Interviewer: The target is small nuclear ribonucleoprotein Sm D2: MDAPDYEFSQGPLRLLATAVQQDKKVLVSLRNTHKLVASVKAFDKHCNMVLENVKEFWYDGEDGNKALRERYTAKMFLRGDSVVLVLHHE

The starting nanobody, numbered sequentially along its chain, is: QVQLVETGGGLVQAGGSLRLSCATSGFSFSIYAMGWYRQAPGKERELVASIIGSVFPDYADSVKGRFTISRDNAKNTISLEMNSLKPDDTAVYYCNIVGLINRGRLNWGQGTQVTVSS

Co-folded model of the target and the binder:
């Protein structure tokens, strides 16, 4: 277990700390091109995240006939190395 | 209980521009992917643009490069900027939530007519 990360309120992880503290949802883009809209319950210094109430979006099918799919997951552990970017979602 | 109100349609000449707007209410707008559909006479309704969050748009090939979808979560609105309009873009345009088809629940507004003359 790593020591507590006192720098999450300063530096780049502040985006995630703010989302937890202010109960803001995040939009996460994953390496597999899926997008998540979710609440962040917890995170660590490696950007591993525990997410709740996750709506996952992806496009399925060929160009010109793609359909947008969605899936709900109540709770998710997300490895940080799967993450391309994170945005506050308002 | 979902309400969707489309505005901004009209008659324009080919090559012209229009900006459509959709006011929404009755759902937690920000957590849904949103889209613009159109239906020409005698045709099925088709998805022409969609957006996940505020930054991940996707477009049908027939409108790519000419149309731009955007959303404002604070105002619960989405917009469609349409440029370089062609007669084939003539249709009633509708906004809706994308991805609810699996629940069998699609609420449609009245739409807004776009007519592009040659």

Designer: All structures and effects here come from a prediction model, not from measurement, and real binding may differ.

Interviewer: What do S30G, F56L and L100R do to the nanobody?

Designer: They are predicted to weaken binding greatly. In the parent sequence, the backbone of CDR1's Ser30 hydrogen-bonds to target His89, CDR2's Phe56 rests against target Leu27, Ser29 and Lys35, and CDR3's Leu100 grazes target Glu70. The variant has no reliable placement, so its contacts are unknown.

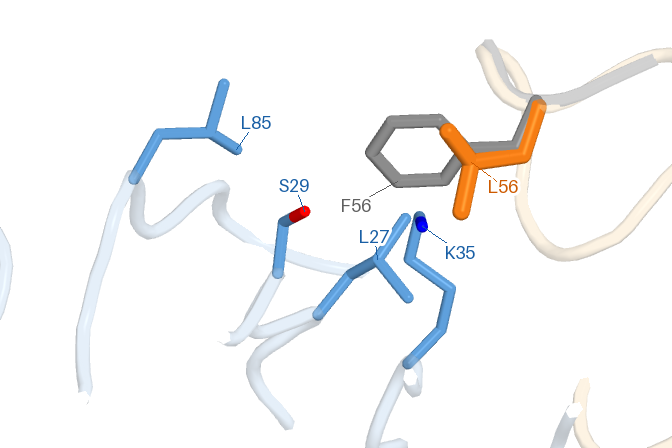
F56L overlaid on the parent pose near target Leu27, Ser29 and Lys35, with the old side chain gray, the new one orange and target residues blue. Throughout, dashed lines are the polar contacts of just the one model drawn; the text goes by what most predictions agree on, which may be fewer bonds.

Interviewer: What about I31L, I52L and S54R?

Designer: Binding is predicted to weaken sharply, again without a dependable pose. Binder Ile31 normally meets target Lys25 and Lys55, and Ile52 meets target Lys35, Phe57 and Leu68, while binder Ser54 has no steady partner. Leucine branches differently from isoleucine and may fit less well.

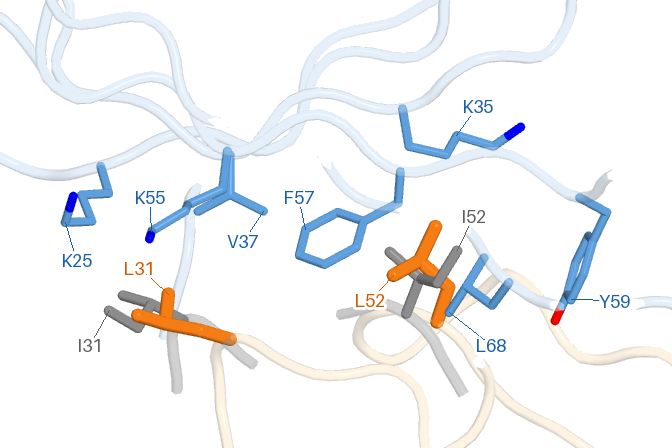
I31L and I52L near target Lys25, Lys35, Lys55, Phe57 and Leu68.

Interviewer: And S50P with G99L?

Designer: The pair is predicted to impair binding severely, leaving the pose uncertain. Proline cannot supply the hydrogen bond from binder Ser50 to target Tyr59, and leucine adds bulk where Gly99 skims target Leu68 and Glu70.

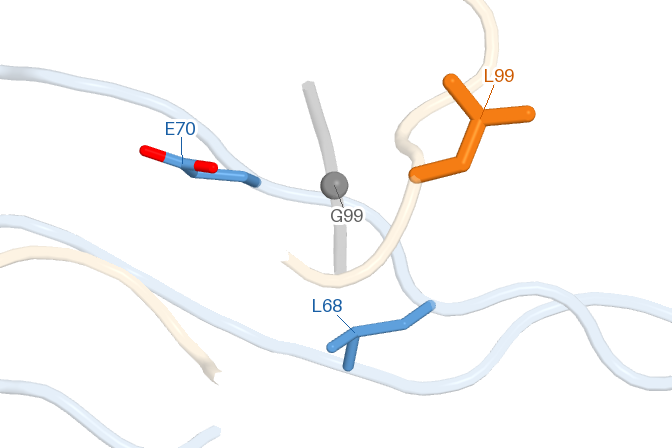
G99L beside target Leu68 and Glu70.

Interviewer: How do D58N and L100G fare?

Designer: They are predicted to weaken binding substantially, and no clear pose emerges. Binder Asp58 lies against target Tyr59 and forms a salt bridge with target Lys66. Asparagine removes that charge, though glycine might also loosen CDR3.

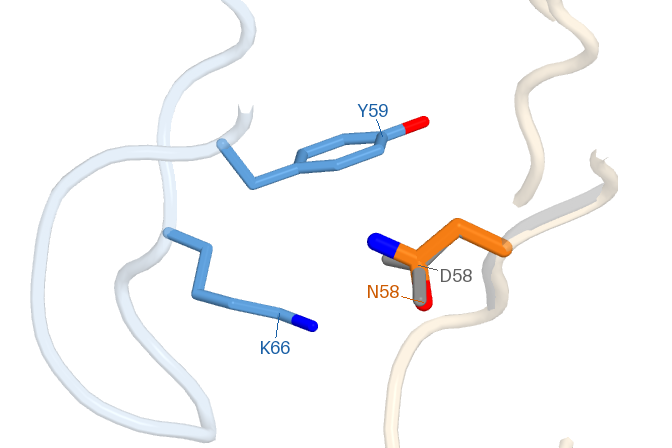
D58N overlaid on the parent pose beside target Tyr59 and Lys66.

Interviewer: What follows from S50N, F56I and G99S?

Designer: This design is predicted to impair binding heavily and cannot be placed reliably. It alters the binder's hydrogen-bond partner for target Tyr59 and removes the ring beside target Leu27, so no single edit can be blamed.

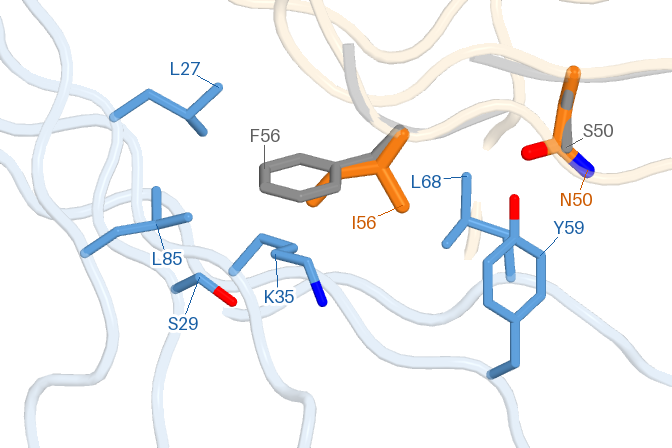
F56I and S50N overlaid on the parent pose near target Leu27, Lys35 and Tyr59.

Interviewer: And Y32V with S50F?

Designer: Binding is predicted to weaken greatly, with the pose unresolved. Binder Tyr32 only brushes target Lys55 and Phe57, while phenylalanine puts a bulky ring where Ser50's hydroxyl bonded to target Tyr59. Crowding is plausible.

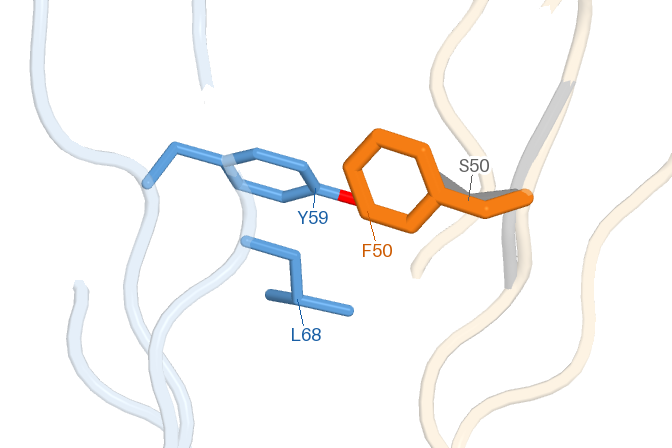
S50F overlaid on the parent pose beside target Tyr59 and Leu68.

Interviewer: What if I31L and I52L join D58N?

Designer: They are predicted to impair binding severely, with no trustworthy pose. Two packing side chains change shape, and the charge facing target Lys66 disappears. The starting design remains the parent sequence.

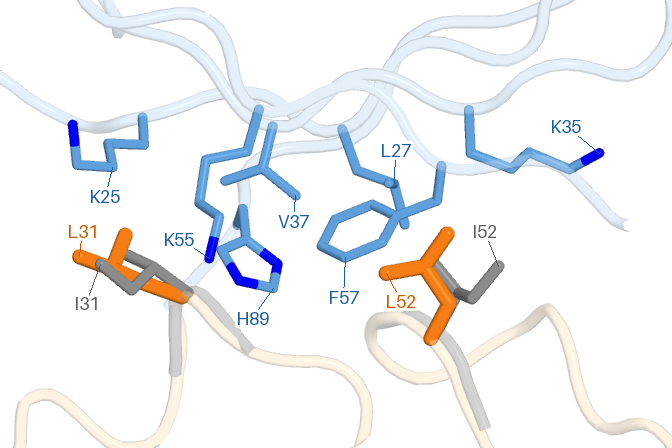
I31L and I52L overlaid on the parent pose near target Lys25, Lys35, Lys55 and Phe57.

Interviewer: What about Y32N and V98A?

Designer: They are predicted to strengthen binding greatly. Binder Asn32 hydrogen-bonds to target Lys55, which tyrosine merely brushed. In CDR3, Ala98 makes lighter contact with target Leu68 than valine did. Smaller side chains may let the loops settle, although the two effects are inseparable. Both edits enter the parent sequence.

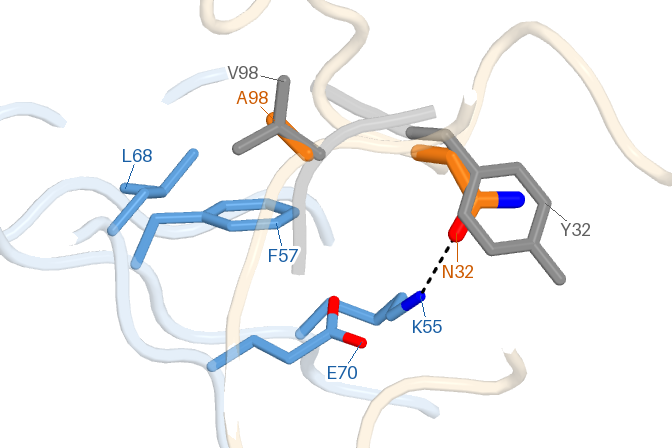
Y32N and V98A near target Lys55, Phe57, Leu68 and Glu70.

Interviewer: And G99S with I101S?

Designer: This pair is predicted to improve binding and is carried forward. Where binder Gly99 skimmed target Leu68, serine nestles against Leu68 and Glu70 and hydrogen-bonds to the latter. Binder position 101 still just grazes target Glu70. The new bond is a likely contributor, so G99S's earlier showing may reflect its companions or its different parent sequence.

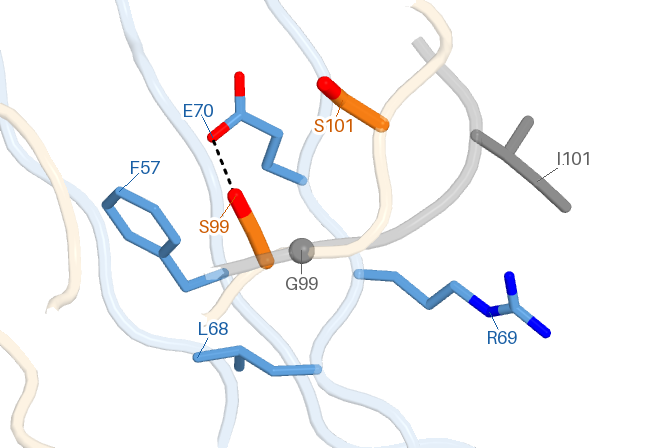
G99S and I101S near target Leu68, Arg69 and Glu70.

Interviewer: What do G53S and F56Q do?

Designer: They are predicted to weaken binding markedly. Binder Ser53 firms up glycine's faint contacts, touching target Leu27 and hydrogen-bonding to His89. But Gln56 trades the ring's partners, target Leu27, Ser29 and Lys35, for Leu87. The pose shifts, and binder Asp58 loses its salt bridge. Even new backbone bonds from binder Ser99 to target Leu68 and Glu70 apparently cannot compensate.

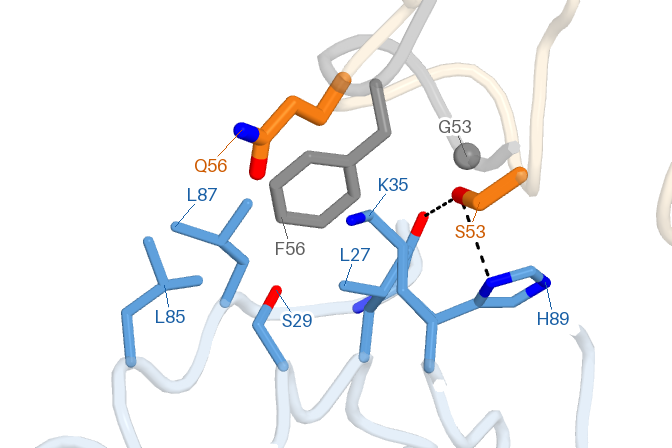
G53S and F56Q near target Leu27, Lys35, Leu87 and His89.

Interviewer: How about S30T and F56N?

Designer: Binding is predicted to weaken drastically, and the placement becomes uncertain. Threonine could in principle keep the backbone bond to target His89, so I suspect the small polar asparagine replacing the ring.

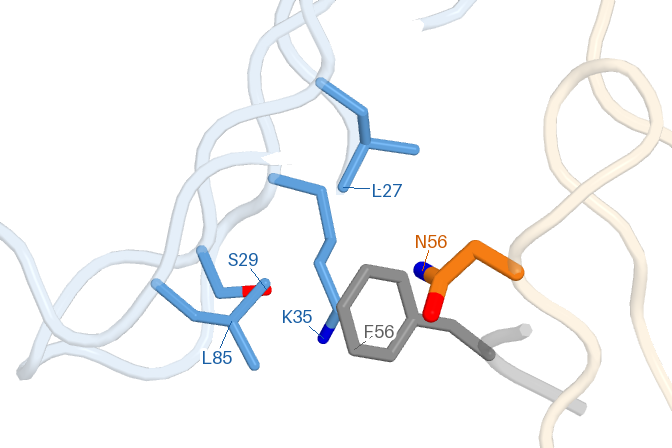
F56N near target Leu27, Ser29, Lys35 and Leu85.

Interviewer: And F56L with S101K?

Designer: They are predicted to impair binding greatly. Binder Leu56 keeps target Leu27 and Lys35 and swaps Ser29 for Leu87, while binder Lys101 gains target Trp58 and a backbone bond to Glu70. However, the pose moves, separating binder Ser30 from target His89 and binder Ile31 from target Lys25. Phe56's ring may help hold the orientation.

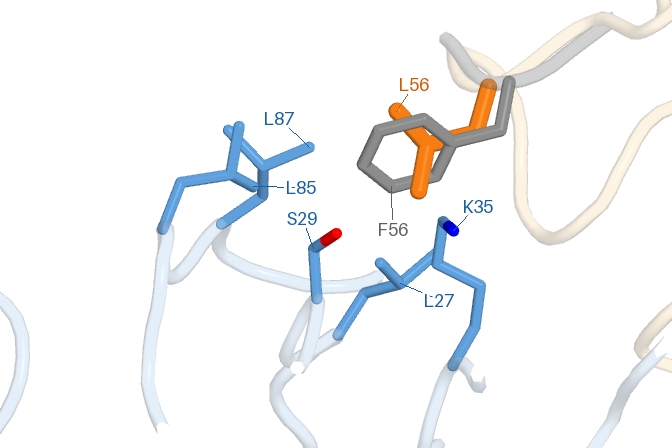
F56L near target Leu27, Lys35 and Leu87.

Interviewer: What happens with N32W and S50V?

Designer: Together they are predicted to weaken binding. Binder Trp32 leans on target Lys55 and Glu70 but gives up asparagine's hydrogen bond. Binder Val50 loses the bond to target Tyr59, only brushing it and Leu68. Nonpolar contact seems a poor substitute for those bonds.

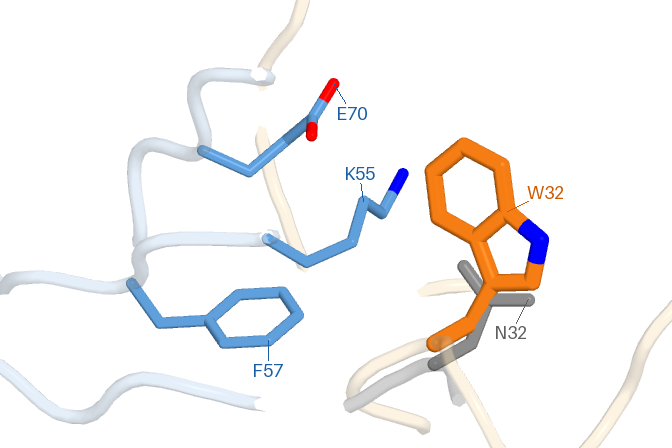
N32W near target Lys55, Phe57 and Glu70.

Interviewer: And I52V with S101G?

Designer: These are predicted to leave binding about the same. The shorter Val52 keeps target Lys35 and Phe57 but loses Tyr59 and Leu68, while binder Gly101 gains backbone hydrogen bonds with target Arg69 and Glu70. The effects may cancel, and the parent sequence stays.

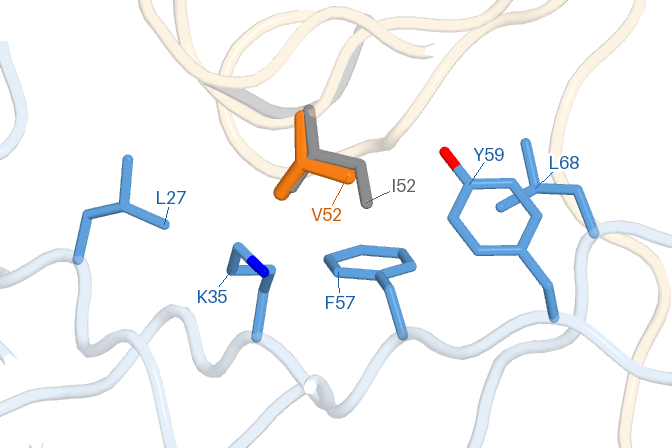
I52V near target Lys35, Phe57, Tyr59 and Leu68.

Interviewer: What about V55E and L100D?

Designer: Binding is predicted to strengthen, and both are kept. Binder Glu55 touches target Leu87, as valine did. Binder Asp100 gives up leucine's contact with target Ala67 and backbone bond with Leu68, only grazing Arg69 and Glu70. Binder Ala98 gains those last two, and binder Ala33 gains target Leu68 as Ile52 loses it. The edited residues' own contacts do not explain the gain, but resettled loops might.

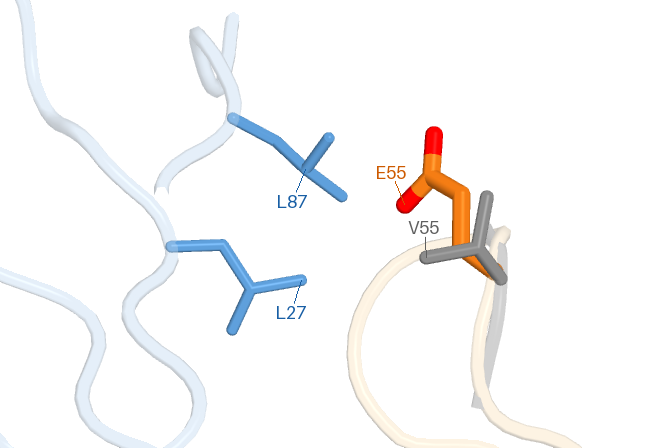
V55E near target Leu27 and Leu87.

Interviewer: How do N32R, E55Y and A98Y fare?

Designer: They are predicted to impair binding sharply. Binder Arg32 forms a salt bridge with target Glu70 but puts positive charge beside Lys55, asparagine's former partner. Binder Tyr55 retains target Leu87. Binder Tyr98 keeps target Leu68 and Arg69 but loses alanine's contacts with Phe57 and Glu70. Binder Ser99 loses hydrogen bonds with target Leu68 and Arg69, and binder Ile31 leaves target Val37. Repulsion and crowding could both contribute.

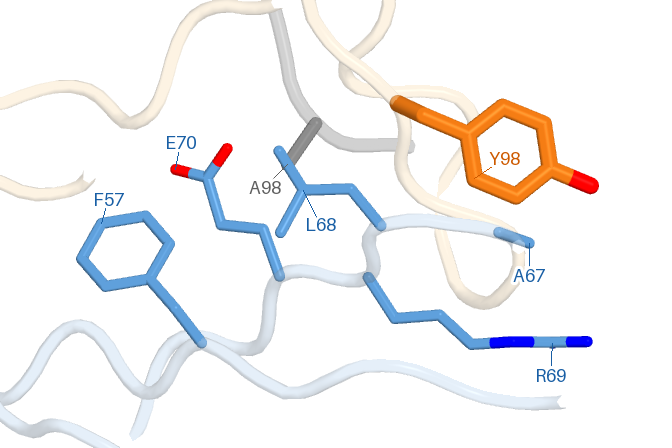
A98Y near target Phe57, Leu68, Arg69 and Glu70.

Interviewer: And S28D, S54R and G104L?

Designer: They are predicted to improve binding and are retained. None of these binder positions had a steady partner. Asp28 still has none, Arg54 grazes target Glu90, and Leu104 grazes target Arg69. Opposite charges might help at Glu90, but such faint contacts leave the gain largely unexplained.

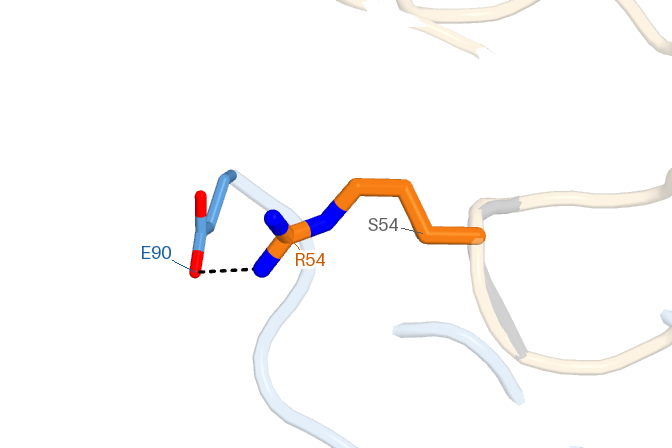
S54R beside target Glu90.

Interviewer: Which design is best overall?

Designer: That last one, which has a confidently modelled interface and is predicted to strengthen binding greatly over the start: QVQLVETGGGLVQAGGSLRLSCATSGFDFSINAMGWYRQAPGKERELVASIIGREFPDYADSVKGRFTISRDNAKNTISLEMNSLKPDDTAVYYCNIASDSNRLRLNWGQGTQVTVSS

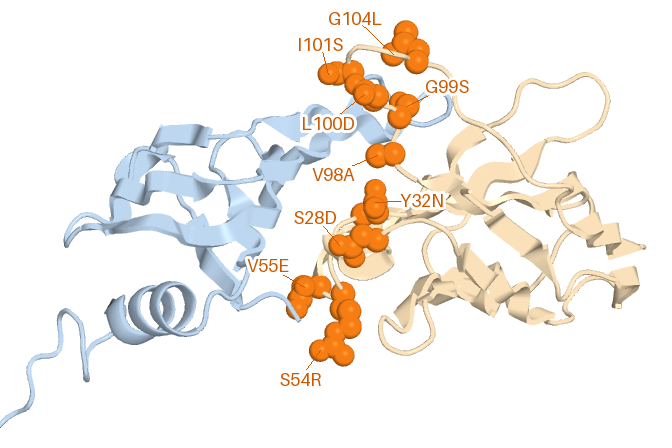
The final complex, with the target pale blue, the binder pale orange and side chains that differ from the start as orange spheres.

Interviewer: What does this target want from a binder?

Designer: Since edits always came in groups, preferences at single positions are inferences. In CDR2, the predictions favor aromatic Phe56 against target Leu27, Lys35, Leu85 and Leu87, and isoleucine or possibly valine at 52 against target Phe57. They also favor small, polar Ser50 bonding to target Tyr59, and acidic Asp58 paired with target Lys66.

In CDR1, they favor Ser30's backbone bond to target His89, Ile31 against target Lys25, Val37 and Lys55, and neutral Asn32 bonding to that Lys55. In CDR3, small Ala98, Ser99 and Ser101 suit the target strand from Leu68 to Glu70, with both serines pairing to it backbone to backbone.

The predictions argue against replacing the binder's Phe56 or Ser50, neutralizing its Asp58, adding bulk at its position 98, or placing bulk or positive charge at its position 32.